The target is the coenzyme Q-binding protein COQ10 START domain-containing protein from Bacteroidota.

Target sequence: MTKFESRIGKLNTSEEKAFSFLSDFRNFSRFIPPDKINEWEASAEQCKFTVEGVGKVGLKIIEKEPNKLVKITGDSTAGLEFFFWIQIKEIEQKDTRVKLTIKADLNPMMKMVAAKPLKSFVNMMVDKIEKYSFD

Starting minibinder sequence: QRYRSERKQYRFLKIIITLNGELLADDDDDEEDEEEREREEAELREARRILERMMRTFLRRAREAQ

Computed backbone of the complex, before any changes:
Amino acid sequence: MTKFESRIGKLNTSEEKAFSFLSDFRNFSRFIPPDKINEWEASAEQCKFTVEGVGKVGLKIIEKEPNKLVKITGDSTAGLEFFFWIQIKEIEQKDTRVKLTIKADLNPMMKMVAAKPLKSFVNMMVDKIEKYSFD
Amino acid sequence: QRYRSERKQYRFLKIIITLNGELLADDDDDEEDEEEREREEAELREARRILERMMRTFLRRAREAQ
Repeated sequence: MTKFESRIGKLNTSEEKAFSFLSDFRNFSRFIPPDKINEWEASAEQCKFTVEGVGKVGLKIIEKEPNKLVKITGDSTAGLEFFFWIQIKEIEQKDTRVKLTIKADLNPMMKMVAAKPLKSFVNMMVDKIEKYSFD
Repeated sequence: QRYRSERKQYRFLKIIITLNGELLADDDDDEEDEEEREREEAELREARRILERMMRTFLRRAREAQ
């Protein structure tokens, strides 16, 4: 499988607050611009939405390691096996680092096309998370 | 078979490219380097062009296999 990692993000909060926020899909709706993304439904561990021109997409949390890891994959509507990780580590009081990883089953031709979009996606997600005020 | 796997991969990448476009367009209050932003937009357009070309080739080959 093909793997892409984000830059390391810096959050001015504890790993507990970061984990609590990042392990709940209801918190991610704030990062979704409404123009092409419709019908957002979320619980803490599952979400579904419709991407204009593509169709329904569903995501679910499949693994959590308290304050350290959230692992996400697609439900049956995704069609492709992929995984998305959020890794969290507090290195000093209220100085928490986060890294996002996406891993997908892509053939060599697709991998070449996907490299920059996937890298950009995980980096933009880190940008959005860093801008969130955890207080 | 091979074509079904490629179709699923196209769908996945189209989702990612769509999300990137929405995230990038929504980022109008940042203090990021404008040159870096323009570079990211250009890379996304190129990836979309390549993906669309691959999809057209896939559809042509699928038709010829009949």

All structures and binding effects described here are inferred by computation rather than observed.

For the E6D+R11H mutant, the predicted affinity holds steady, and the starting design remains the incumbent. On the binder's first helix, R11 rests against target V54 and hydrogen-bonds to the backbone of target K56 and T77, whereas H11 only grazes V54. Binder D6 and Q9 each gain a hydrogen bond to target N107, which may offset the loss.

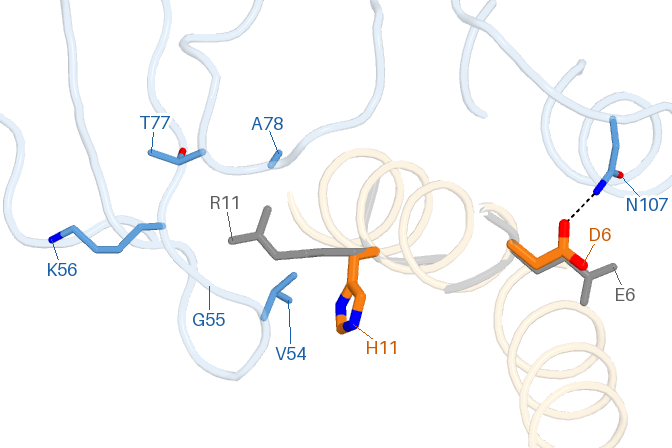
R11H and E6D near target V54, K56, T77 and N107, with old side chains gray, new ones orange and target residues blue. Throughout, dashed lines are the polar contacts of just the one model drawn; the text goes by what most predictions agree on, which may be fewer bonds.

According to the structural model, Q9H+D29Q decreases binding. Binder H9 keeps the glutamine's contacts with target L106 and M110 and adds L80, but its hydrogen bond moves from the backbone of target N107 to that of D105. In the binder's loop, Q29 gives up a faint contact with target K131. Either the shifted bond or the lost charge could be responsible.

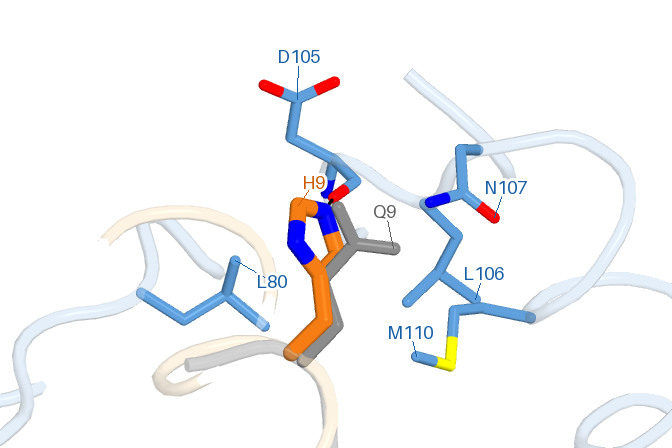
Q9H with target L80, D105, L106, N107 and M110.

The binder bearing L13Y+L23F+L51M is predicted to engage the target far less tightly than the incumbent does. The model cannot place it reliably, so only the old contacts offer clues. Binder L13 lies against target M110 and A114, and binder L23 against target P33, F121, M124 and K128. Aromatic rings may be too bulky at these sites, though the change on the second helix cannot be cleared.

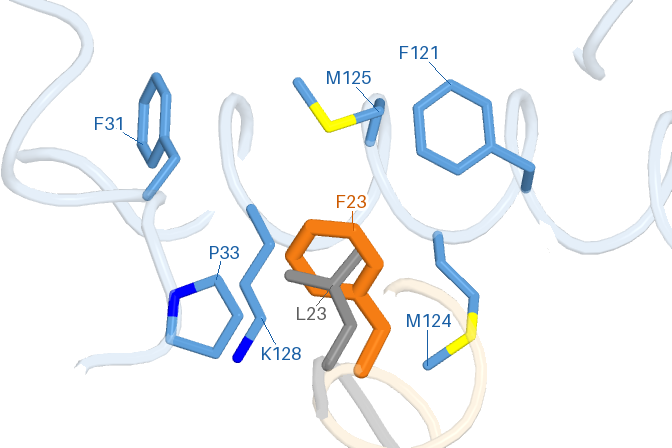
L23F with target F31, P33, F121, M124, M125 and K128.

For F12Y+N20W+L24M, the computed affinity declines, and the binding geometry is uncertain. Binder F12 sits among target L80, F82, A104 and L118, a nonpolar pocket that probably suits a hydroxyl poorly. Tryptophan cannot be expected to reproduce binder N20's hydrogen bond to the target P117 backbone, and L24M alters a contact with target M124.

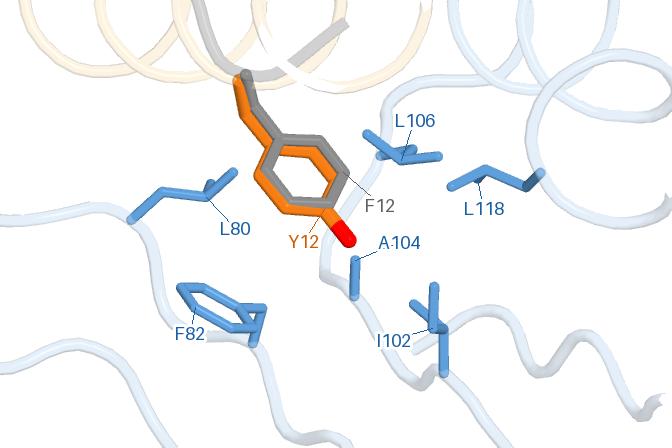
F12Y with target L80, F82, I102, A104, L106 and L118.

In the model, K8L+R11L+I17Q decreases binding sharply and leaves no dependable arrangement. The leucines replace binder K8, beside target G79, and binder R11, whose side-chain hydrogen bonds leucine cannot make. Glutamine puts a polar group where binder I17 meets target P117. Since R11H is tolerated alongside E6D, the missing arginine bonds probably do not explain the whole drop.

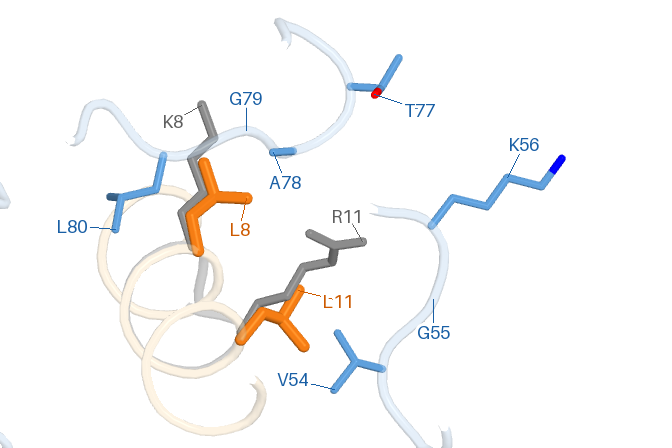
R11L and K8L near target V54, K56, T77, G79 and L80.

The I15W+I16A mutant is expected to bind less tightly than the incumbent, and its position on the target is unresolved. Binder I15 touches target V54 and V57, while binder I16 touches target P117, L118 and F121. Enlarging one and shrinking the other plausibly crowds the strand side of the site while leaving a gap on the helix side.

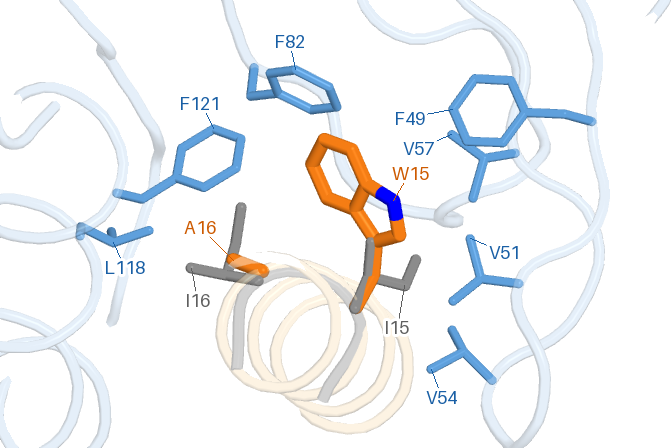
I15W and I16A with target V54, V57, L118 and F121.

With I16S+E22M, the predicted affinity declines, again without a trustworthy complex. Serine is small and polar, a poor substitute for binder I16 on its hydrophobic patch. E22M changes a binder residue that contacts target P33 and K36. Both mutants that shorten residue 16 lose ground, suggesting that its bulk matters, although neither isolates it.

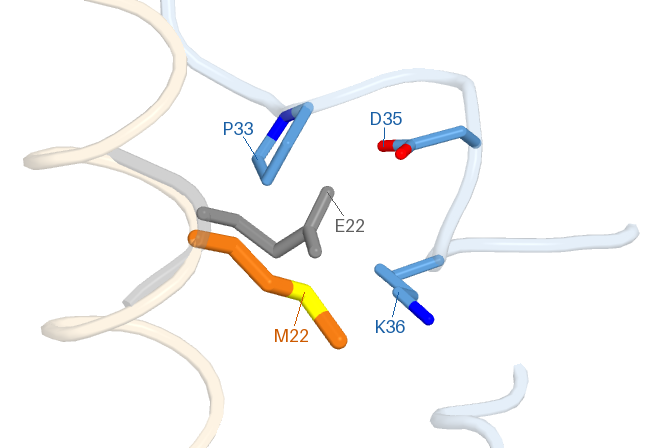
E22M with target P33, D35 and K36.

According to the model, E22Y+M54I increases binding, and this mutant becomes the incumbent. Binder E22 holds a negative charge close to target D35. Tyrosine removes that charge, keeps contact with target P33 and K36 and reaches I37, although the hydrogen bond to the K36 backbone is absent here. On the second helix, binder I54 retains only target M109 of the methionine's M109, M110 and V113, while binder L51 settles against M110. Less repulsion and a broad ring against the target loop are plausible reasons for the gain, but the changes are not separated.

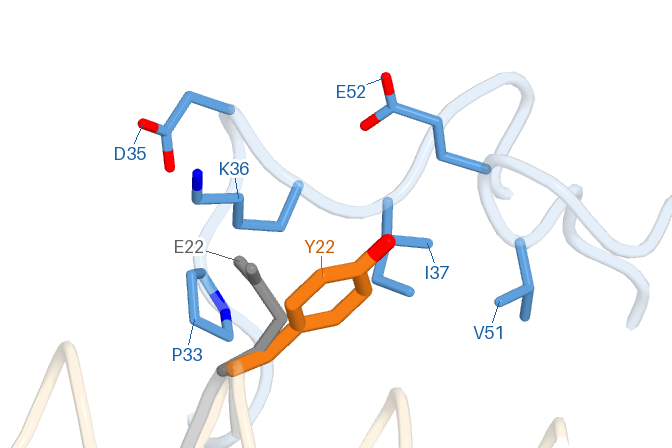
E22Y with target P33, D35, K36, I37, V51 and E52.

The binder carrying R11Q+T18V is predicted to hold the target less tightly than the incumbent. Binder Q11 still meets target V54 but loses the hydrogen bond to the K56 backbone, and binder V18 touches target V51 just as threonine does. Binder D26 also leaves target P33. The lost bond may contribute, though R11H loses it too without a net penalty.

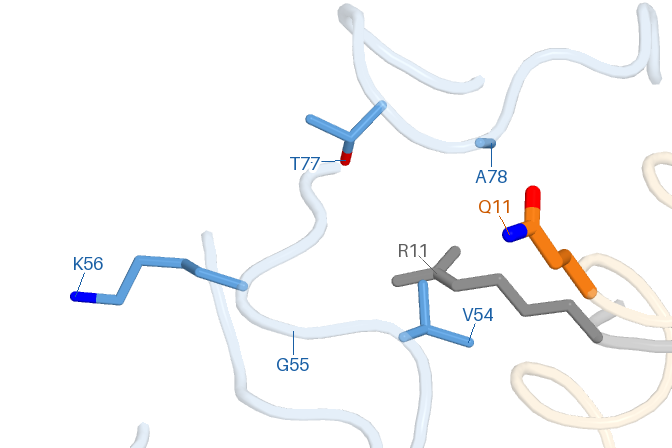
R11Q with target V54, G55, K56, T77 and A78.

For L13E+L51F, the modelled affinity falls steeply, and no reliable placement emerges. Binder L13 and L51, from different helices, both lean on target M110. A carboxylate at 13 would face nonpolar M110 and A114 of the target, likely a costly burial, and phenylalanine at 51 may crowd the same patch.

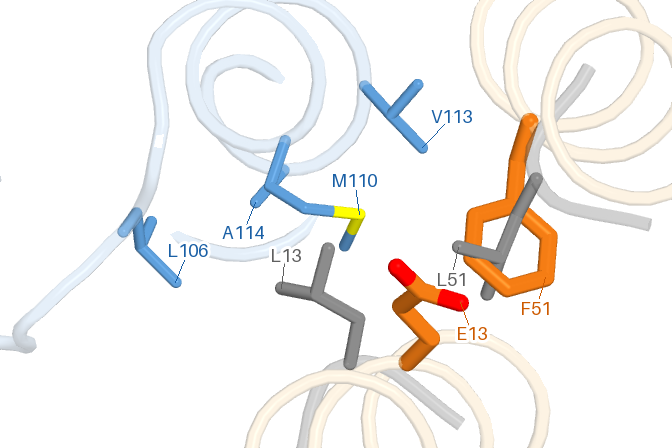
L51F and L13E with target L106, M110, V113 and A114.

The model indicates that K8L+L19K+D29L greatly decreases binding, with the geometry left in doubt. Lysine brings a charge to where binder L19 meets target F121. The leucines remove binder D29's salt bridge to target K131 and replace binder K8 beside target G79 and L80. K8L appears in both this and another large predicted loss, but never alone.

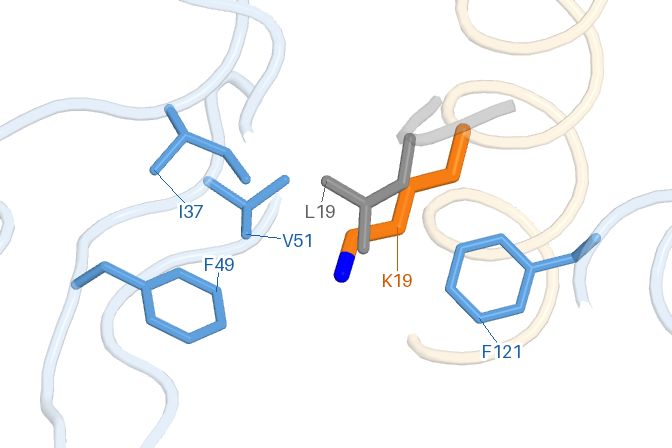
L19K with target I37, F49, V51 and F121.

The Q9I+E43Q mutant is computed to engage the target less tightly than the incumbent. Binder I9 touches target E81 and M110 but loses L106 and the hydrogen bond to the N107 backbone. On the second helix, binder Q43 forfeits the salt bridge to target K116. Binder F12 also slips from target L80, and binder K14 loses its bond to target G53, so the new contacts of binder L13 and T18 apparently fail to compensate.

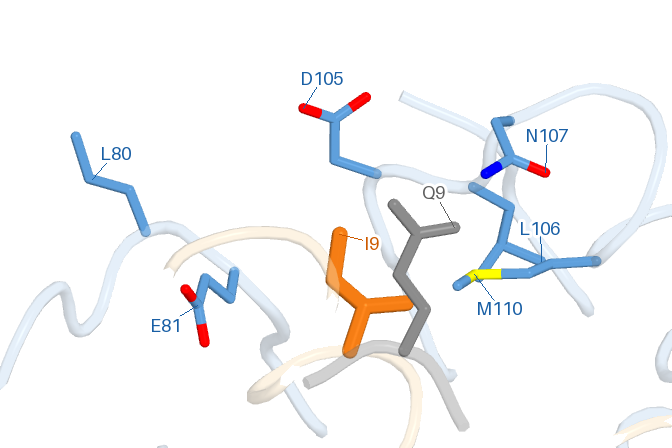
Q9I with target L80, E81, D105, L106, N107 and M110.

For L13I+L19I, the predicted affinity improves, and both changes pass into the incumbent. Binder I13 keeps target M110 and A114, while binder I19 adds target F49 to its contact with F121. On the second helix, binder L51 shifts from target M110 to V113, which binder I54 now also reaches. Both sites keep their size and hydrophobicity, so the gain probably comes from a better fit in shape.

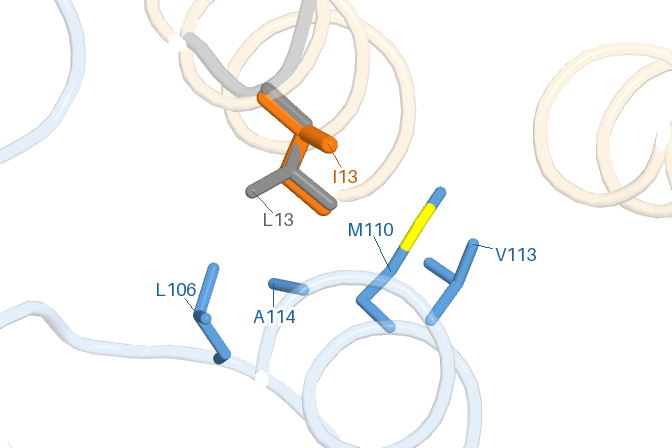
L13I with target L106, M110, V113 and A114.

According to the model, K8N+L23M+I50L leaves binding essentially unaffected, and the incumbent stays. Binder N8 trades contact with target L80 for a hydrogen bond to the G79 backbone. Binder M23 extends beyond target F121 and M124 to M125 and K128, and binder L50 touches target V113 as isoleucine does. The added contacts bring no evident net benefit.

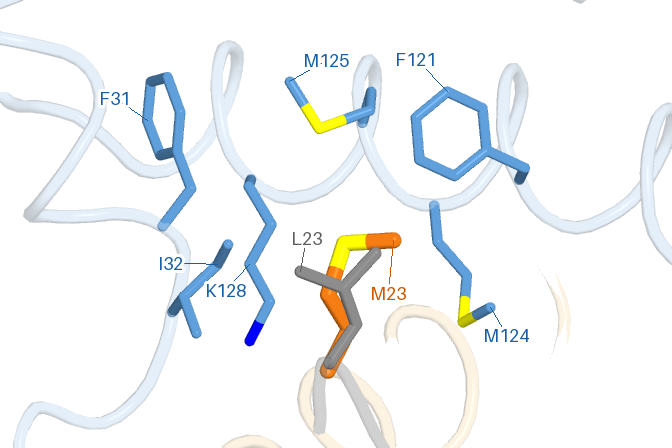
L23M with target F31, I32, F121, M124, M125 and K128.

The binder bearing E6V+K8N+E40L is expected to engage the target more tightly than the incumbent, and replaces it. Binder N8 again bonds to the target G79 backbone. Binder V6, like the glutamate, only brushes target N107 and M110, and binder L40 just reaches target S120. Binder I13 gains target L106, and binder L51 regains target M110. Because K8N also occurs in a neutral mutant, it cannot simply take the credit. Removing peripheral glutamates may help, but their sparse contacts do not explain the result.

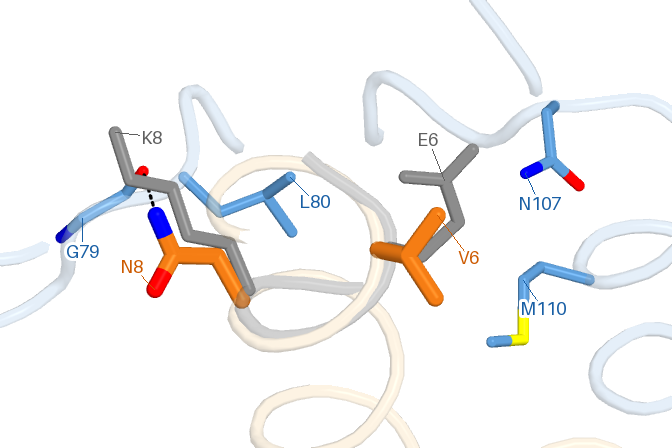
K8N and E6V with target G79, L80, N107 and M110.

For Q9R+K14E, the computed affinity declines. Binder R9 loses target L106 and the N107 backbone bond, keeping only light contacts. Binder E14 stays against target V54 but no longer bonds to the G53 backbone, for which a carboxylate has no hydrogen to donate. Binder R11 gains backbone bonds, but binder I13 and L51 lose hydrophobic contacts. Every replacement of Q9 loses the N107 backbone bond and ranks lower, though always with a second change.

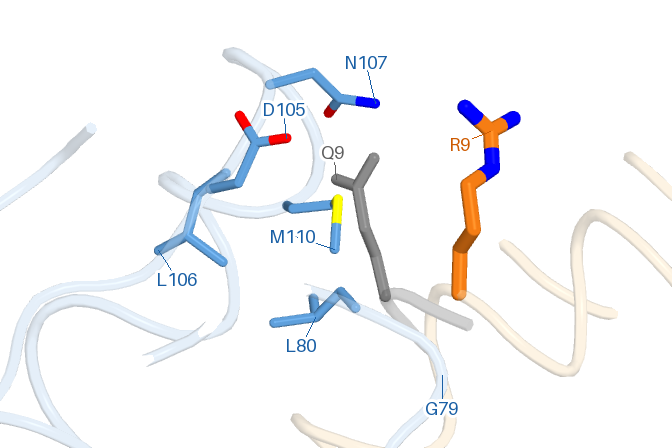
Q9R with target G79, L80, D105, L106, N107 and M110.

In the structural model, L23M+D26R leaves binding about the same and is not carried forward. Binder M23 reproduces the leucine's contacts with target F121, M124, M125 and K128. In the binder's loop, R26 gives up the salt bridge to target K128, but bonds to the backbone of target R30 and lies along F31, I32 and P33. The exchange appears roughly even.

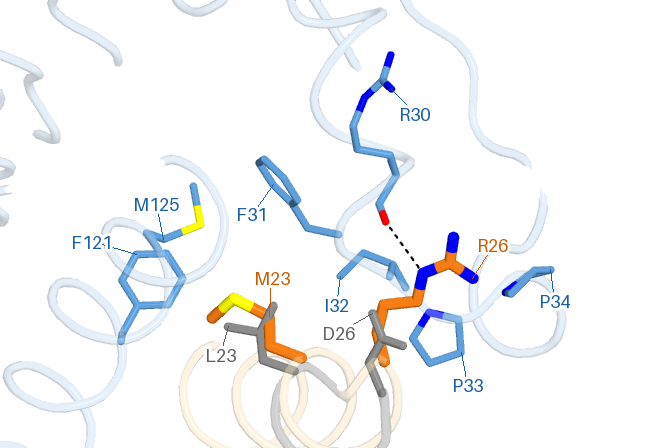
L23M and D26R with target R30, F31, I32, P33, F121 and M125.

The best design overall carries E6V+K8N+L13I+L19I+E22Y+E40L+M54I. It is predicted to bind far better than the start, with a confidently modelled interface.

Its sequence is: QRYRSVRNQYRFIKIIITINGYLLADDDDDEEDEEERERLEAELREARRILERIMRTFLRRAREAQ

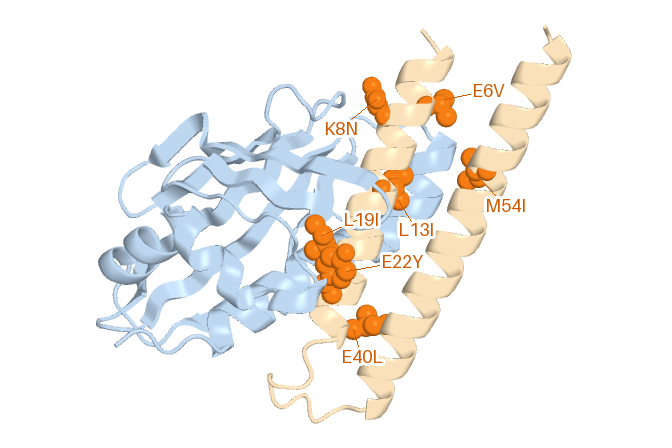
The whole final complex, with the target pale blue, the binder pale orange and side chains that differ from the start as orange spheres.

The predictions favor a hydrophobic face on the binder's first helix: phenylalanine at 12 for target L80, F82, A104 and L118, isoleucines at 13, 15, 16 and 19, and leucine or methionine at 23 against target F121 and M124. Aliphatic residues at binder 50, 51 and 54 cover the target's M109, M110 and V113 patch from the second helix.

At the rim, they favor tyrosine at binder 22 beside target K36 and I37, along with side chains that donate hydrogen bonds to the target backbone: binder Q9 to N107, K14 to G53, N20 to P117 and, less certainly, N8 to G79 and R11 to K56. Binder 26 accepts either charge.

Since every mutant combines changes, the cautions are inferences. The predictions disfavor charges at binder 13 and 19, small residues at 16, aromatics at 13, 15, 20, 23 and 51, a hydroxyl at 12, leucine at 8 and replacement of Q9.